# Side-chain swaps in a nanobody against a ChrR-like cupin

The nanobody covers a patch formed by two loops and the neighbouring strands of its target, a ChrR-like cupin domain-containing protein from Halomonadaceae. The loops are largely polar, while the strands contribute several hydrophobic side chains. All structures and outcomes here come from computational prediction, and none has been tested experimentally.

Target sequence, possibly a single domain of the protein: MKEIFQPAKSGRSDIEQFLVIETESLDWQDSGIPGFQHKVLYREENDAIETMLIEMAPGAFSDSHSHDRREQIYVINGDFYDQNHRYKAGDFLMREPETNHIAGSDGGALILLVFSK

Starting nanobody: QVQLVESGGGLVQAGGSLRLSCAASRRISGFKALAWFRQAPGKEREFVAKIVVALGAKTYGDSVKGRFTISRDNAEYLVYLQMDSLKPEDTAVYYCAASTGSSGFNRESAYDYWGQGTQVTVSS

Predicted starting complex, target first:
Amino acid sequence: MKEIFQPAKSGRSDIEQFLVIETESLDWQDSGIPGFQHKVLYREENDAIETMLIEMAPGAFSDSHSHDRREQIYVINGDFYDQNHRYKAGDFLMREPETNHIAGSDGGALILLVFSK
Amino acid sequence: QVQLVESGGGLVQAGGSLRLSCAASRRISGFKALAWFRQAPGKEREFVAKIVVALGAKTYGDSVKGRFTISRDNAEYLVYLQMDSLKPEDTAVYYCAASTGSSGFNRESAYDYWGQGTQVTVSS
Repeated sequence: MKEIFQPAKSGRSDIEQFLVIETESLDWQDSGIPGFQHKVLYREENDAIETMLIEMAPGAFSDSHSHDRREQIYVINGDFYDQNHRYKAGDFLMREPETNHIAGSDGGALILLVFSK
Repeated sequence: QVQLVESGGGLVQAGGSLRLSCAASRRISGFKALAWFRQAPGKEREFVAKIVVALGAKTYGDSVKGRFTISRDNAEYLVYLQMDSLKPEDTAVYYCAASTGSSGFNRESAYDYWGQGTQVTVSS
């Protein structure tokens, strides 16, 4: 028998919440890189964690770049590549901060991206 | 009105390090890109480094890759340029820039807001 989830009893601050987002109700935003769009799903202050969906159009390509934060990526749909690997739906990858990489997709891709410090 | 103010320039010996700061009058998360450019006497402004803000994508000009690092502070009002292994050819006025445009962020024409510049002089 499955028990119903109950929140912790330590006061209202620990009920600070479930965050639920109907992501299809959000608008895609231009990421500033041709062929890349994103939706921000969750962002903490000080950029400690930022979660987004990234959509790569067919033929999208980003020249070599790096980030200040760790990237964790789950491929939801399609496929994309960097200089070393090709990633398909269901794959998970992680990049350490300050790792240089390209990113591209021949047929398009949708990924979940978490930036963390 | 958006204001950008650079600081941290100065005289440094070759092989040394220097950190430039750019203070913005507005949160930098409101821009599409933030960049550093430099101009040596008699030359055009040269792209040094940028951050494409939405994805935090950092890119460097070929002459500074591996030596310079662009970053921003947690409060989102400061952009830094850490300059290591400085060479005499890095001598220039360094400018902070910000863009609300959509692309072309390696080019100075993509930037809407500019600081007044800070001088960096690298002696041999």

Residues are numbered sequentially along each chain, not by an antibody scheme. One target loop runs from Asp30 to Pro34 and the other from Asp63 to Asp68, with Met52 and Ile54 on a strand nearby. The starting nanobody binds mainly through CDR2 in the model. Every swap is in the nanobody, and each design is made from, and compared with, the best design so far.

## A54I and A57W

With A54I and A57W in CDR2, the design ranks worse. Both larger side chains reach more of the target. Ile54 keeps the alanine's contact with target Ser31 and adds His38 and Met52. Trp57 keeps target His65, adds Ile33 and Phe36, and hydrogen-bonds to Glu71.

However, the binder's Leu55 loses target Met52 and Ile54, along with its backbone hydrogen bond to His67. The added bulk may displace this leucine, though neither swap can be singled out.

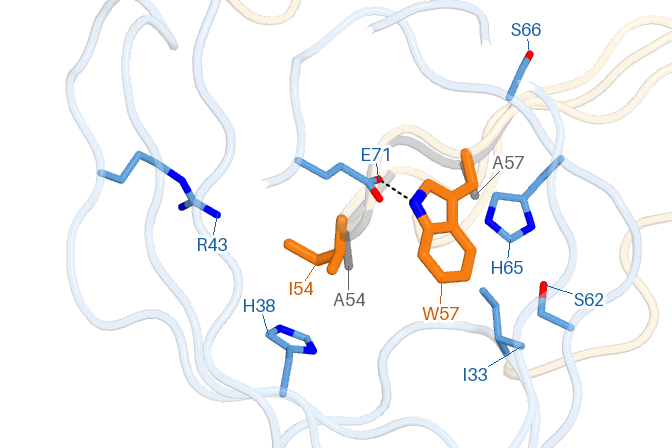
A54I and A57W near target Ile33, His38, His65 and Glu71, with old side chains in gray, new ones in orange and target residues in blue. Here and below, any dashes link polar atoms that lie close in one sampled model; a bond that most other predictions lack is treated as absent in the text.

## V52I and F105L

Combining V52I in CDR2 with F105L in CDR3 leaves the ranking about the same. Ile52 extends the valine's contact from target Gly32 to Ile33, whereas Leu105 only grazes Gly32, on which the phenylalanine rested. These small changes may cancel, and the starting design stays in place.

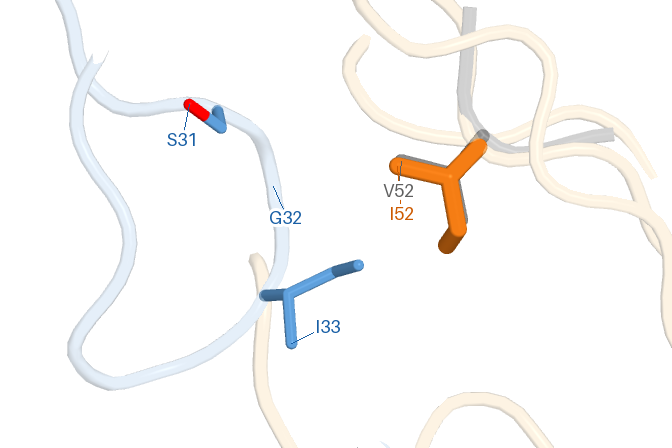
V52I beside target Ser31, Gly32 and Ile33.

## L55V and A57S

The CDR2 swaps L55V and A57S bring a large predicted loss. In the starting design, Leu55 lies against target Ser31, Met52 and Ile54, and Ala57 against His65. The variant cannot be placed reliably on the target, so its contacts are unknown. Valine may be too short to reach the hydrophobic strand residues, but the polar serine could also contribute.

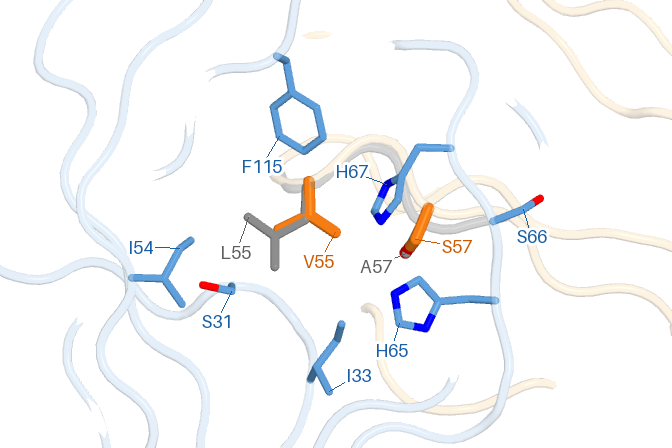
L55V and A57S laid onto the earlier design's pose, near target Ser31, Ile54, His65 and His67.

## S103V

S103V, in CDR3, ranks better. The serine has no lasting contact with the target, while Val103 forms a backbone-to-backbone hydrogen bond with target Gly32. The binder's Lys32 also settles against target Asp30 and Gly32, and its Val52 reaches Ile33. Some contacts go, including that of Leu55 with target Ile54 and the hydrogen bond from the binder's Gly56 to His67.

Because the new bond uses only backbone atoms, the valine probably acts indirectly. Its branched side chain favors an extended backbone, which may position CDR3 against the target loop. This becomes the best design so far.

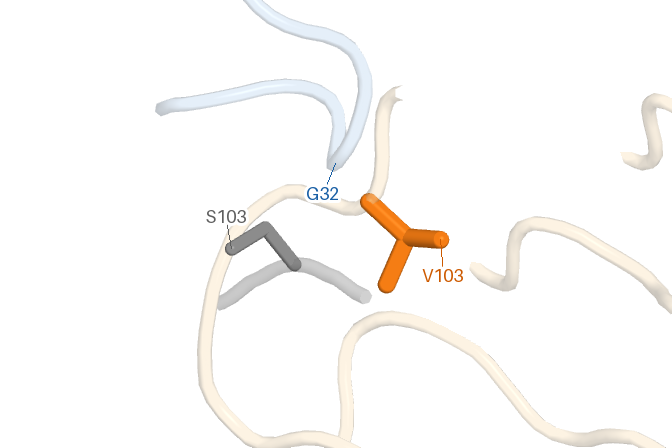
S103V beside target Gly32.

## V52I and R107S

The predicted effect of V52I in CDR2 together with R107S in CDR3 is positive. Ile52 touches target Gly32 and Ile33, as the valine now does, and position 107 makes no consistent contact as either arginine or serine. Elsewhere, the binder's Lys50 gains a salt bridge with target Asp63, while its Ser102 loses a hydrogen bond to Asp30.

The salt bridge may account for the gain, but neither swap is tested alone, and V52I brought no net benefit alongside F105L. Both swaps join S103V in the best design so far.

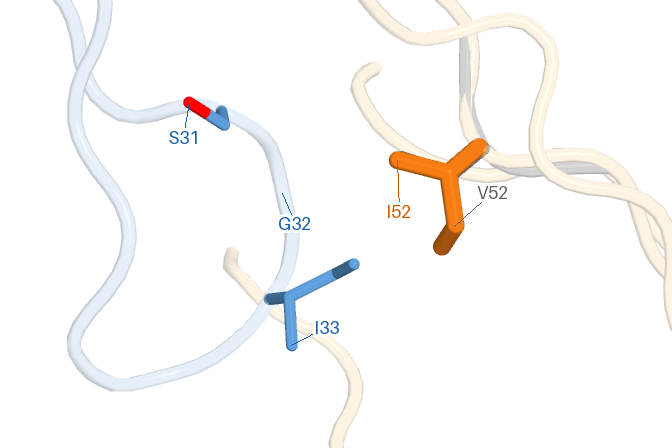
V52I next to target Ser31, Gly32 and Ile33.

## A57L

A57L, in CDR2, ranks far lower. Where the alanine touches only target His65, the leucine also meets Ile33 and His67. The binder's Ser102 regains its hydrogen bond to Asp30, and the salt bridge from Lys50 to Asp63 disappears.

As with tryptophan here, extra contacts accompany a worse result. A large side chain wedged between the target loops may disturb the seating of CDR2, although the contacts alone do not explain the size of the loss.

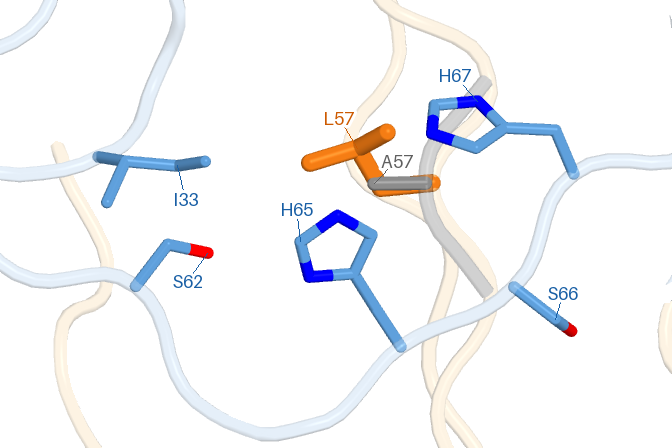
A57L among target Ile33, His65 and His67.

## S99A and G104R

The CDR3 pair S99A and G104R makes no clear difference to the ranking. Position 99 stays out of steady contact, and Arg104 lies against target Pro34, which the glycine only brushes. The binder again trades the Lys50 salt bridge for the Ser102 hydrogen bond, so that exchange is unlikely to explain the loss with A57L by itself. Neither swap is kept.

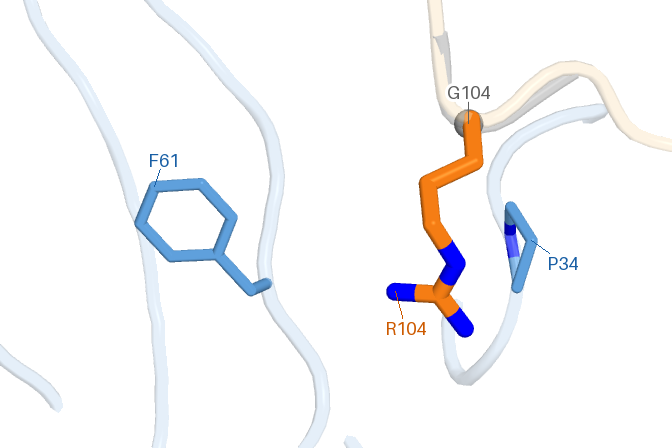
G104R near target Pro34 and Phe61.

## L55V and K58L

With L55V and K58L in CDR2, the design ranks far worse. Val55 retains the backbone hydrogen bond to target His67 but loses the leucine's contacts with Ser31 and Met52. Leu58 keeps the backbone pairing with target Ser66 and rests against that residue, but it cannot replace the lysine's salt bridge with Asp68. The binder's Lys50 and Thr59 also lose their links to target Asp63 and Ser64.

These backbone bonds thus survive a large loss, which suggests that side-chain reach, charge or both matter here.

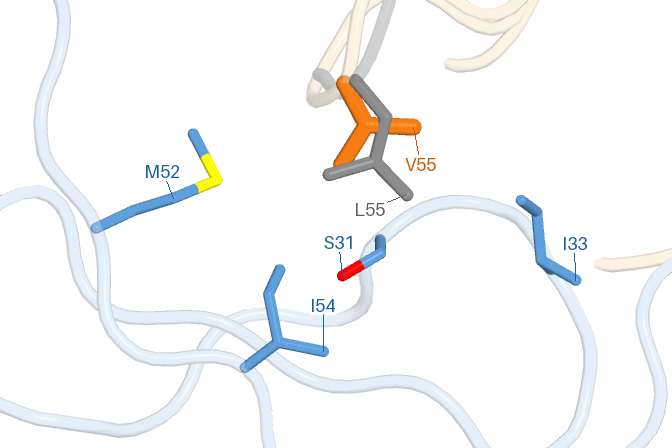
L55V near target Ser31, Ile33, Met52 and Ile54.

## L55V and K58T

Pairing L55V with K58T also has a strongly negative predicted effect. No dependable binding arrangement emerges for this variant. Valine shortens the side chain that meets target Ser31 and Met52, and threonine lacks the charge that pairs with Asp68. Every design containing L55V has fared much worse, which casts suspicion on it, but each carries a second swap.

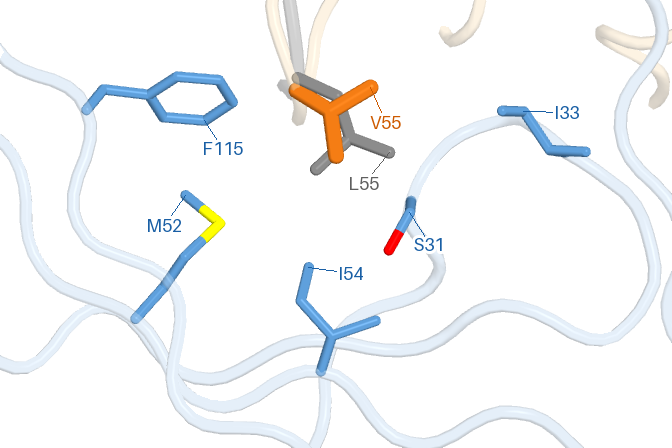
L55V laid onto the earlier design's pose, near target Ser31, Met52, Ile54 and Phe115.

## L34V

The ranking is essentially unchanged by L34V in CDR1. Neither side chain engages the target, and the modelled interface seems indifferent to the smaller one. Leucine stays.

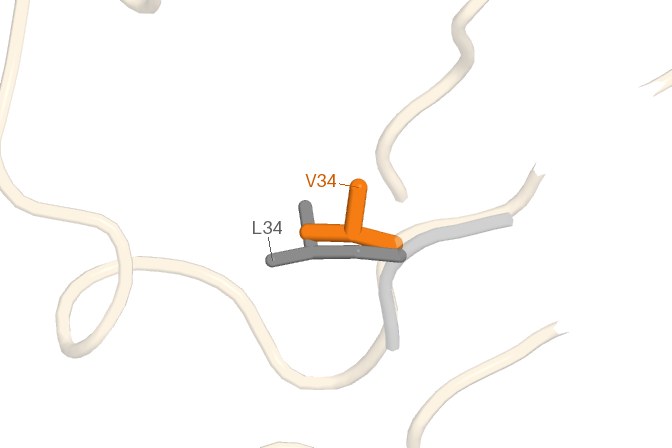
L34V, with no target residue close enough to be drawn.

## V53I

V53I ranks level with the best design so far. Although it lies in CDR2 between residues that touch the target, position 53 makes no stable contact as valine or isoleucine. The extra carbon appears to add nothing and is not carried forward.

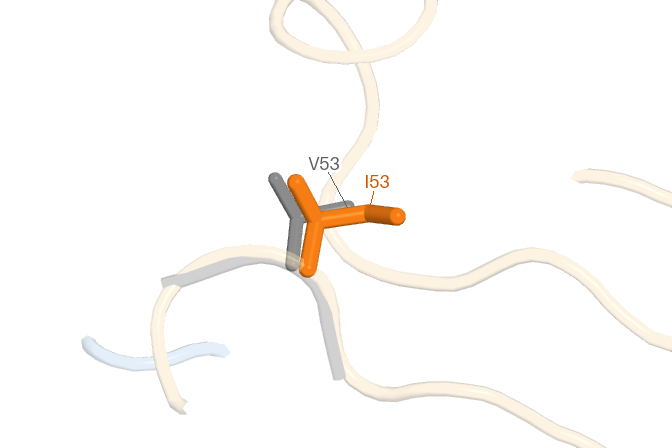
V53I, with no target residue near enough to show.

## G30D and A110E

G30D in CDR1 and A110E in CDR3 together yield neither a predicted gain nor a loss. Both positions remain off the interface, so the new negative charges find no steady partner on the target. The pair is set aside.

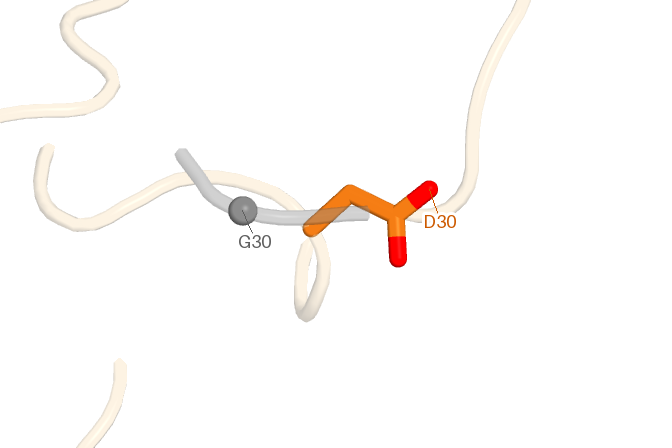
G30D, with no target residue within drawing distance.

## A110E

On its own, A110E again ranks about the same and is not kept. Like the alanine, the glutamate has no persistent target contact. Taken with the previous design, this suggests that G30D is also close to neutral.

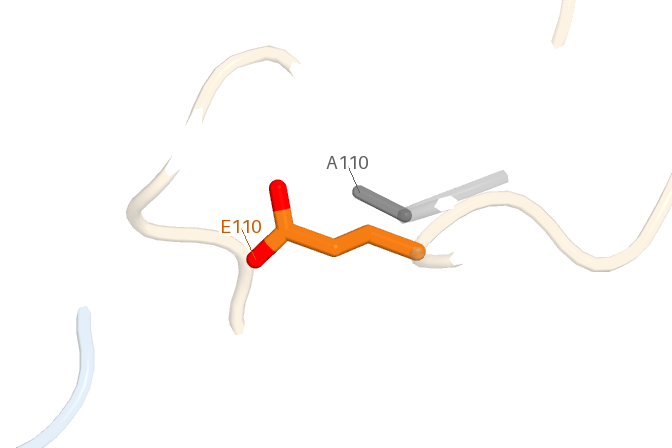
A110E, with no target residue close enough to appear.

## S99A

S99A alone has no appreciable predicted effect. This CDR3 position holds no target contact with or without its hydroxyl group, and serine is retained. The result implies that G104R likewise did little, despite reaching target Pro34.

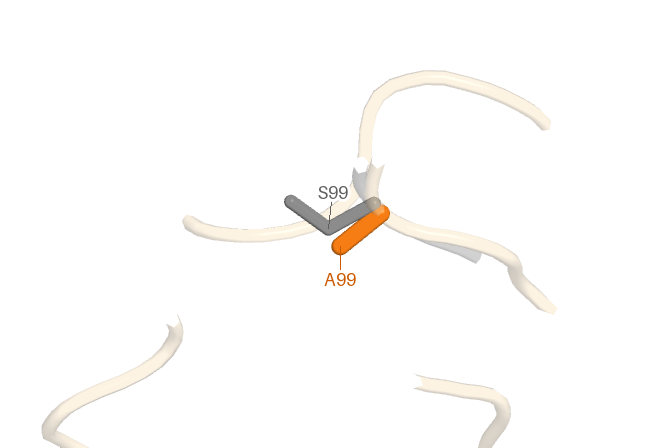
S99A, with no target residue near enough to be drawn.

## S102R

S102R, in CDR3, causes a large predicted loss. The serine fits against target Gly32, Ile33 and Pro34. Arginine keeps Gly32 and Pro34 and forms a salt bridge with Asp30, but gives up Ile33. A small residue probably lets CDR3 lie close to this loop, and the new charge pair, likely exposed to solvent, does not appear to compensate.

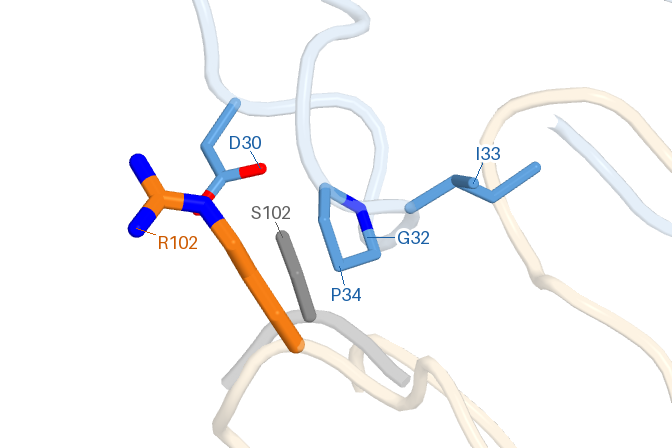
S102R beside target Asp30, Gly32, Ile33 and Pro34.

## L55R and K58Q

The design with L55R and K58Q in CDR2 ranks much lower. Its position on the target is too uncertain to assign contacts. Arginine would put a charge where leucine meets hydrophobic target Met52, and neutral glutamine cannot form the salt bridge with Asp68. Either change could be responsible.

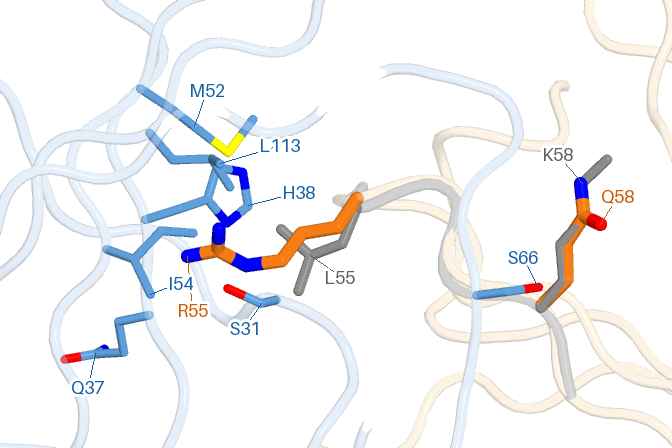
L55R and K58Q laid onto the earlier design's pose, near target Ser31, Met52, Ile54 and Ser66.

## What the predictions favor

The best design overall carries V52I, S103V and R107S. It ranks better than the starting nanobody, and its predicted interface is moderately confident.

Final nanobody: QVQLVESGGGLVQAGGSLRLSCAASRRISGFKALAWFRQAPGKEREFVAKIIVALGAKTYGDSVKGRFTISRDNAEYLVYLQMDSLKPEDTAVYYCAASTGSVGFNSESAYDYWGQGTQVTVSS

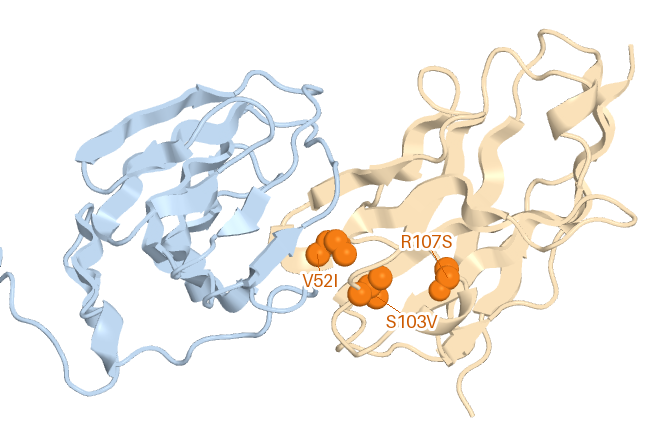
The whole final complex, with the target in pale blue, the binder in pale orange and the side chains that differ from the start as orange spheres.

Along the target loop from Asp30 to Pro34, the predictions favor a close fit. The binder's Val103 pairs its backbone with Gly32, and a small serine at position 102 lies against Gly32, Ile33 and Pro34. Its hydrophobic Ile52 and its Lys32 cover the same loop, while Ala54 meets Ser31.

Across the rest of the site, they favor leucine at binder position 55, reaching target Ser31 and Met52 and bonding through its backbone to His67. Position 57 does best as alanine against His65. Lysines at positions 50 and 58 complement the acidic Asp63 and Asp68, while Lys58 and Thr59 hydrogen-bond to the backbone of target Ser66 and Ser64.

The swaps to avoid are bulky residues at position 57, arginine at 102, and replacements of Leu55 or Lys58, although the last two are only tested in combinations. Swaps away from the interface mostly change little, and added contacts alone do not signal stronger predicted binding. The predictions favor a binder that keeps CDR2 seated and brings the CDR3 backbone close to target Gly32.